A binder at this site on Csx3, a bacterial CRISPR-associated protein, had to meet a surface of mixed chemistry. Acidic and amide side chains surrounded a few hydrophobic ones on the helices, and an adjoining strand offered backbone groups for hydrogen bonding. The binder was a nanobody, numbered here sequentially along its chain. All structures and changes in binding were computed, and none was checked by measurement.

Target: MQNKIEIDLSNIFKTISCTNAKLSDLDQYIDMVLEQAGEGNEITLTGAAPIWLYLKIAHALHGKAKRLLYSAPGQGISDFEVFNHDPN

Starting nanobody: QVQLQESGGGLVQAGGSLRLSCAVSGSTLSNYYPGWYRQAPGKQREFVASISRSGRTHYRDSVKGRFTISRDNAKNTVYLQMNSLKPEDTAVYYCNALYTGNTYTTTTESYWGQGTQVTVSS

Computed backbone of the complex, before any changes:
């Protein structure tokens, strides 16, 4: 059974690093995201976070998530698909 | 309602040891990624240690080799064993637990305890 999971990157890095995301904390951010994401699920990434964190997290999810989406509800942008390993 | 309660702080001489405990109530620790943070007066809160649901650990560089984080899901408790304590370790220590379960959620949530004081005298 595939779950749909939303992960807010701003909450993750602010909890760990307090103010700004730090590259030195990246392994911990990835570990937390992968644990929440599990395997073979649909993952939506959201939250105000640096571009480099999104890129690193999306890369780490590529081998774990079945489908990855991006959501920016406060920006008036529709959610969109980053990748889908099982389209159709 | 999830609550975190720290205990085990106190006054200790440099070189000594303390063990902190963080008891979780209102939920099961097995769905969380807990950690210890600390804050000295006039400074920003800083990360100390964390332990994943699967047992992977992370440590601030300045505490590696001296501090050990562990979890006991059956007792719903997280521990921080602090050895070779230094005056620089003096701070209020806070437990945090970040939800990382596989169930759907619209936001990532974390919970904080009230803190326990650790004072290391020279």
């Amino acid at each position: 059974m595939q779950n749909k999971i939303e992960i807010d990157l701003s909450n993750i890095f602010k909890t760990i690093s307090c103010t700004n995301a730090k590259l030195s904390d990246l392994d911990q951010y990835i570990d937390m995201v992968l644990e929440q994401a599990g395997e073979g699920n649909e993952i939506t990434l959201t939250g105000a976070a640096p571009i480099w964190l999104y890129l690193k997290i999306a890369h780490a999810l590529h081998g774990k998530a079945k489908r990855l989406l991006y959501s920016a509800p406060g920006q008036g942008i529709s959610d969109f698909e980053v990748f889908n390993h099982d389209p159709n | 309602q999830v609550q975190l309660q720290e205990s085990g702080g106190g006054l200790v001489q440099a070189g000594g040891s303390l063990r902190l405990s963080c008891a979780v109530s209102g939920s099961t620790l097995s769905n969380y990624y807990p950690g210890w943070y600390r804050q000295a007066p006039g400074k920003q809160r800083e990360f100390v240690a964390s332990i994943s649901r699967s047992g992977r650990t992370h440590y601030r560089d300045s505490v590696k080799g001296r501090f050990t984080i562990s979890r006991d899901n059956a007792k719903n408790t997280v521990y921080l064993q602090m050895n070779s304590l230094k005056p620089e370790d003096t701070a209020v220590y806070y437990c945090n637990a970040l939800y990382t379960g596989n169930t759907y959620t619209t936001t990532t949530e974390s919970y904080w305890g009230q803190g326990t004081q650790v004072t290391v005298s020279s």

The nanobody's CDR1 and CDR2 faced target D31 and E35, its framework lay against target T15, I16 and Q28, and CDR3 reached the strand around target K4. Each step edited the template, meaning the best design so far, initially this one.

Y33->L in CDR1 gave much looser predicted binding than the template. The tyrosine had hydrogen-bonded to target D31 and lain across D31, M32 and E35. Leucine yielded no reliable pose, perhaps because it covered too little of that helix.

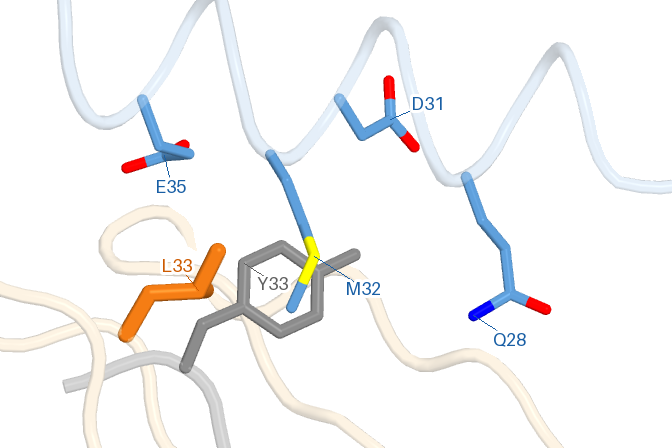
Y33->L near target D31, M32 and E35, with the old side chain gray, the new one orange and target residues blue. Each close-up shows one of several predicted models, with close polar atoms joined by dashes; some don't hold up in repeat predictions, and the text doesn't count them.

The S52->Y variant in CDR2 was predicted to engage the target far less strongly than the template did. The serine had rested against target E35, where a bulky ring may not have fitted, though the complex was too uncertain to show this.

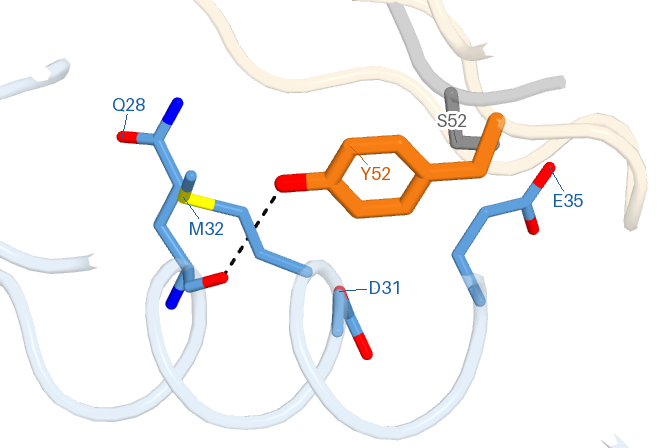
S52->Y near target D31, M32 and E35.

Following Y104->N in CDR3, predicted binding was enhanced, and this variant became the template. The tyrosine had leaned on target K4, whereas asparagine touched N3 and hydrogen-bonded to the K4 backbone. Binder T105 also gained a backbone pairing with K4, and binder N102 bonded to the backbone of target E35 and Q36, although binder Y37 lost contact with target I16. The small amide probably let the loop settle along the strand.

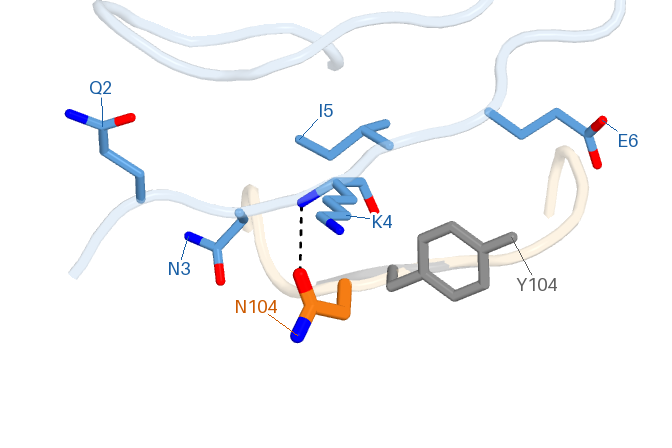
Y104->N beside target N3, K4 and I5.

One would expect the variant with S50->N, N96->R, T103->E and T106->D to bind far more weakly than the template. Binder S50 had hydrogen-bonded to target Q28, while the other three positions had only grazed the target. No dependable pose emerged, so neither the replaced serine nor the added charges could be singled out.

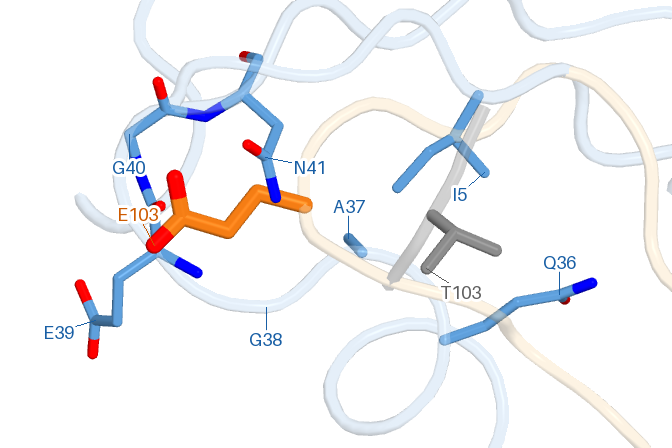
T103->E near target I5, Q36 and E39, with the variant laid onto the earlier design's pose.

With Y33->N, the binder's predicted hold was much weaker, and its placement uncertain. Asparagine could form hydrogen bonds, but presumably lacked the reach and flat surface that tyrosine had brought to target D31, M32 and E35.

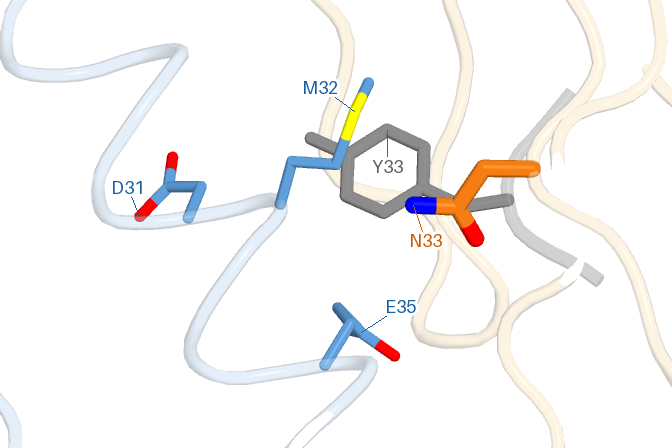
Y33->N near target D31, M32 and E35.

Together, N96->Q, L98->Y, N102->G and T108->H in CDR3 produced looser modelled binding. The glutamine gained contact with target T15, and the tyrosine kept leucine's contacts with I12 and M32 but not Q36. Glycine lost the bonds to target N3, E35 and Q36, and histidine exchanged the bond to the D8 backbone for contact with Q36. The lost hydrogen bonds may have outweighed the added packing.

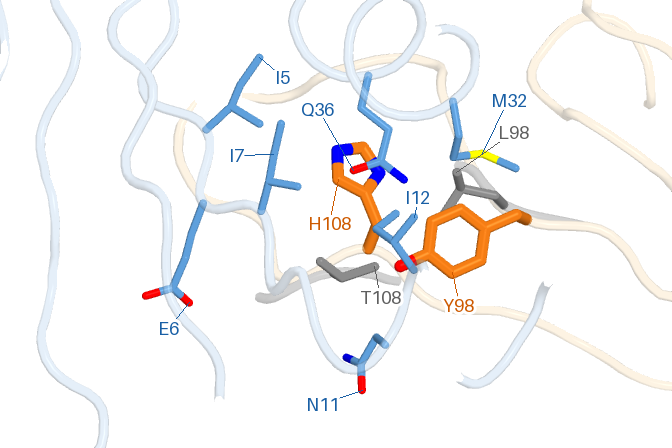
L98->Y and T108->H among target N11, I12, M32 and Q36.

The variant carrying Y33->F, S50->W, T100->Y and T108->A was predicted to engage the target much less strongly. It removed hydroxyls from residues that had bonded to target D31, Q28 and D8, and put a ring where binder T100 had met target E35 and Q36. Without a trustworthy pose, lost bonds and crowding could not be told apart.

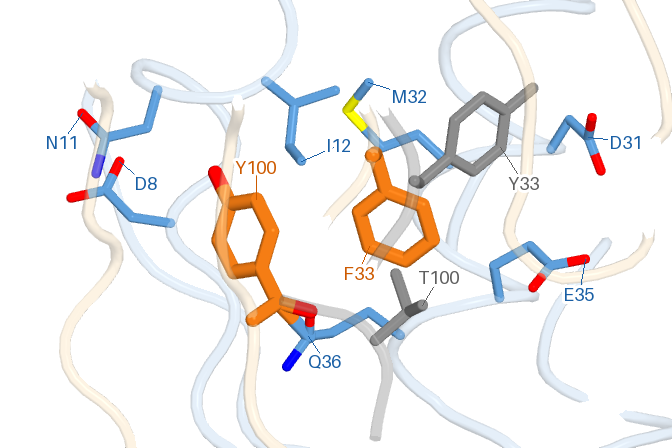
Y33->F and T100->Y near target D31, M32, E35 and Q36.

Following S52->N, N102->T, T103->Q and T107->L, predicted binding was reduced. Binder N52 gained a hydrogen bond to target D31, but T102 lost the bonds to target N3, E35 and Q36. Binder Q103 found no lasting partner, and L107 only brushed target E6, as threonine had. The loosened CDR3 plausibly cost more than CDR2 gained.

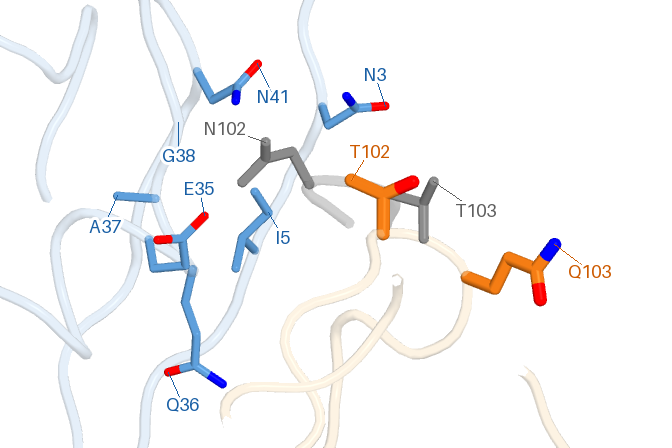
N102->T and T103->Q near target N3, E35 and Q36.

One would expect Y33->F, S50->I and S52->H together to weaken binding greatly. They removed the groups bonding to target D31 and Q28 and added bulk beside E35. The variant could not be placed reliably, leaving each edit's share unknown.

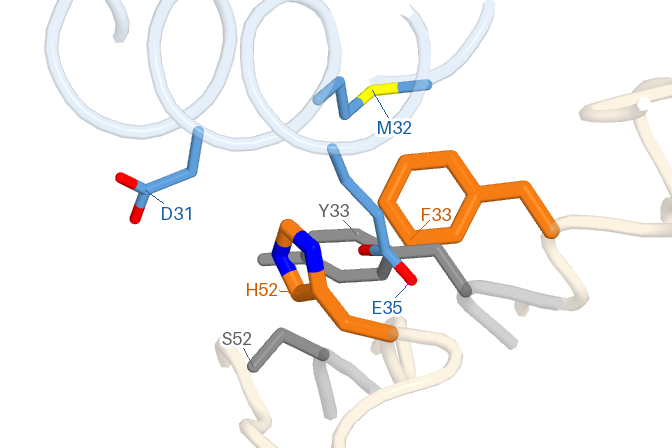
Y33->F and S52->H near target D31, M32 and E35.

With L98->Y, T100->K, N102->S and T108->S, the predicted hold was far weaker. The original residues had touched target I12, M32, E35 and Q36 and bonded to backbone on both helix and strand side. Lysine might have seemed a match for target E35, but no credible complex formed to show such a pairing.

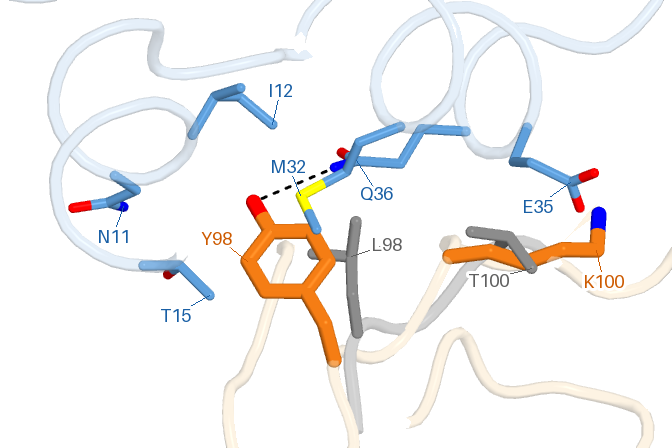
L98->Y and T100->K near target I12, M32, E35 and Q36.

Y33->E, S52->G and Y99->Q produced much looser predicted binding, with no well-defined pose. Binder S52 and Y99 had made only glancing contacts. Replacing the ring at position 33 with a carboxylate between target D31 and E35 could have caused repulsion, although that edit was not isolated.

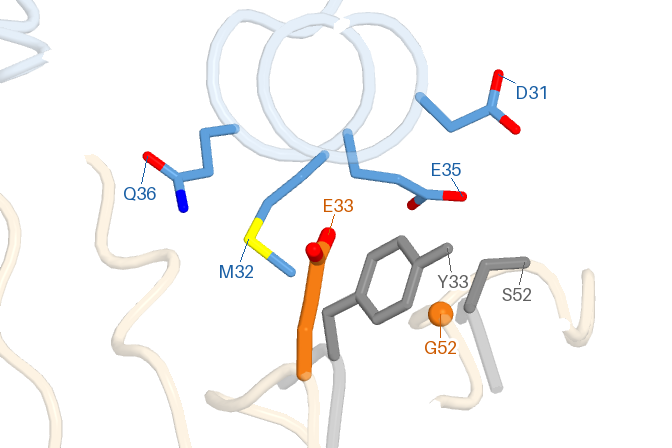
Y33->E and S52->G near target D31, M32 and E35.

The T108->K variant was predicted to engage the target less strongly than the template did. Threonine had hydrogen-bonded to the target D8 backbone and touched N11, whereas lysine lay against I5 and Q36. Binder N102 also lost its bonds to target E35 and Q36, suggesting that the long side chain disturbed the loop.

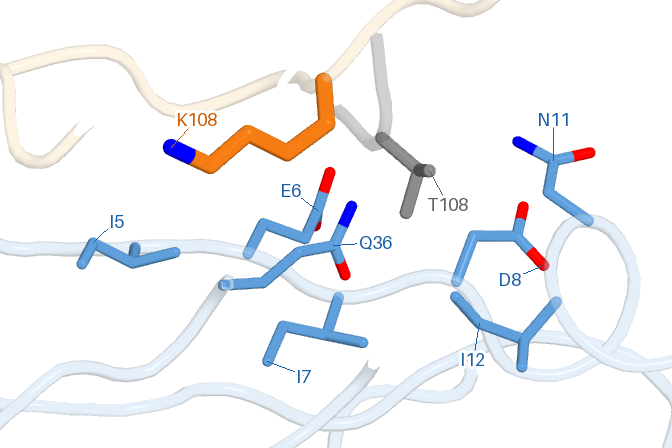
T108->K among target I5, D8, N11 and Q36.

Following R56->Y, N104->D and T105->I, predicted binding was sharply reduced. The edits removed a salt bridge to target D31 and altered two residues that had bonded to the strand backbone at target K4 and E6. The pose was too uncertain to say which mattered.

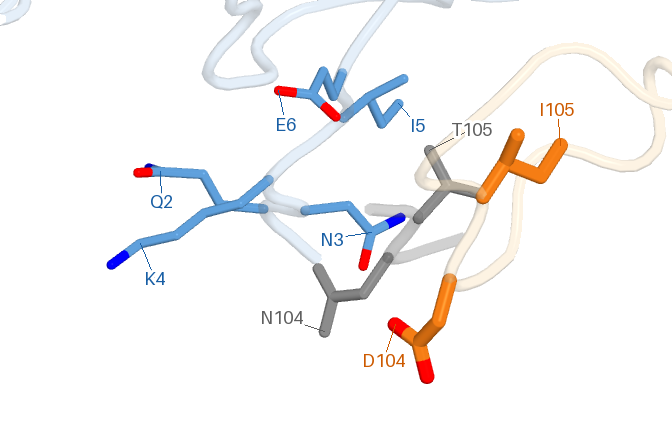
N104->D and T105->I beside target N3, K4 and E6.

One would expect the variant with T100->H, N104->L and T107->R to bind far more weakly. Histidine kept contact with target Q36 but not E35, and arginine found no steady partner. Leucine touched target K4 without bonding to its backbone. Binder N102 and T105 lost bonds too, consistent with a less firmly seated CDR3.

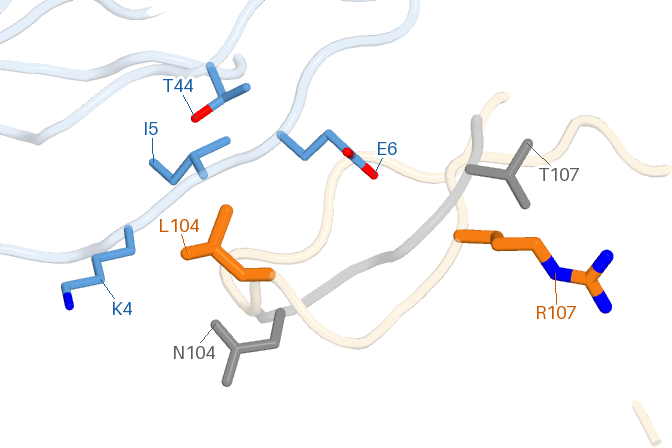
N104->L and T107->R near target K4, I5 and E6, with the old binder laid onto the new pose.

With T103->M, N104->E, T107->K and T108->S, the predicted hold was weaker. Methionine stayed peripheral, while binder K107 and the backbones of T106 and S108 engaged target E6. However, the bonds to target K4 from position 104, to D8 from 108, and to E35 and Q36 from 102 disappeared, and the new contacts apparently did not compensate.

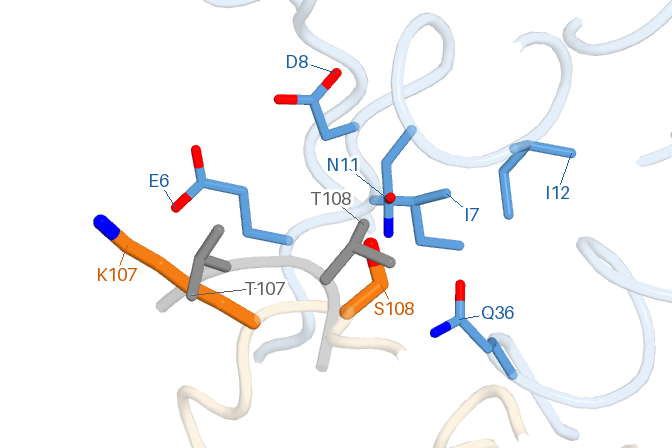
T107->K and T108->S near target E6, D8 and N11.

Y33->W, H58->Y and S110->P produced tighter predicted binding, and all three entered the template. Tryptophan covered target D31, M32 and E35 without tyrosine's hydrogen bond. Binder Y58 kept histidine's bond to target D31 and added packing there, while proline met target T15. Binder T100 gained a bond to target E35, although binder Q44 and R45 lost contacts. Broader packing may explain the gain, but no edit was tested alone.

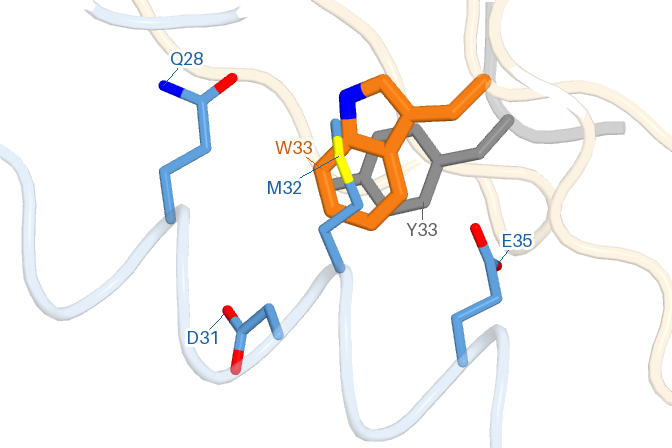
Y33->W near target D31, M32 and E35.

The variant with N102->Q, T105->W, T108->N and E109->Y was predicted to engage the target more strongly than the template did, and was kept. Glutamine gave up the bond to target N3 but touched I5 and bonded to the backbone of both E35 and Q36. Tryptophan lay against target K4, keeping the backbone pairing there but not at E6. Asparagine added contact with target I7 and a bond to the D8 backbone, while tyrosine only skimmed N11. The amides plausibly helped anchor the loop, though the credit was shared.

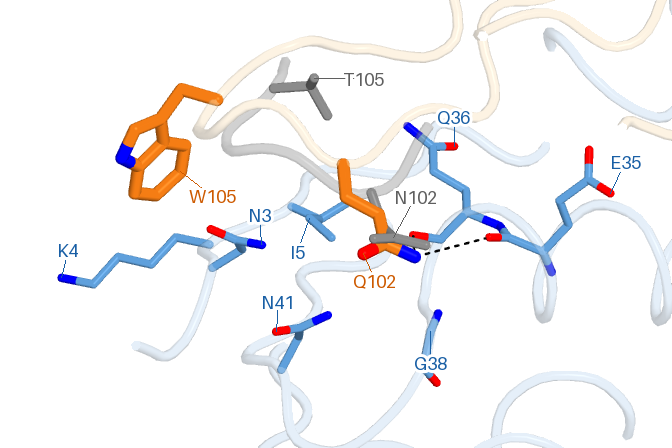
N102->Q and T105->W near target K4, I5, E35 and Q36.

This design was the best overall, with a confidently modelled interface and far stronger predicted binding than the start.

Final nanobody: QVQLQESGGGLVQAGGSLRLSCAVSGSTLSNYWPGWYRQAPGKQREFVASISRSGRTYYRDSVKGRFTISRDNAKNTVYLQMNSLKPEDTAVYYCNALYTGQTNWTTNYPYWGQGTQVTVSS

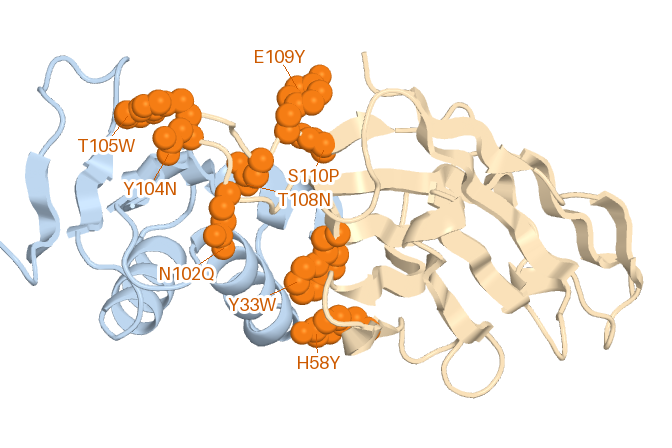
The final complex, with the target pale blue, the binder pale orange and side chains that differ from the start as orange spheres.

The predictions favored a large aromatic, tyrosine or tryptophan, at binder position 33 over target D31, M32 and E35. Around it, the best design kept binder S50 bonded to target Q28, binder R56 and Y58 paired with target D31, and binder R53 and T100 bonded to target E35. Binder L98 and the framework's Y37 supplied packing around target T15. In CDR3, the predictions favored neutral polar side chains able to bond to target backbone: an amide at 102, asparagine at 104, and threonine or asparagine at 108, with position 105 pairing along the strand. Only asparagine at 104 was shown to help on its own.

The clearest things to avoid were leucine or asparagine at binder position 33, tyrosine at 52 and lysine at 108. Every variant that introduced a charged residue into CDR3 was also predicted to bind less well, though most carried other edits too.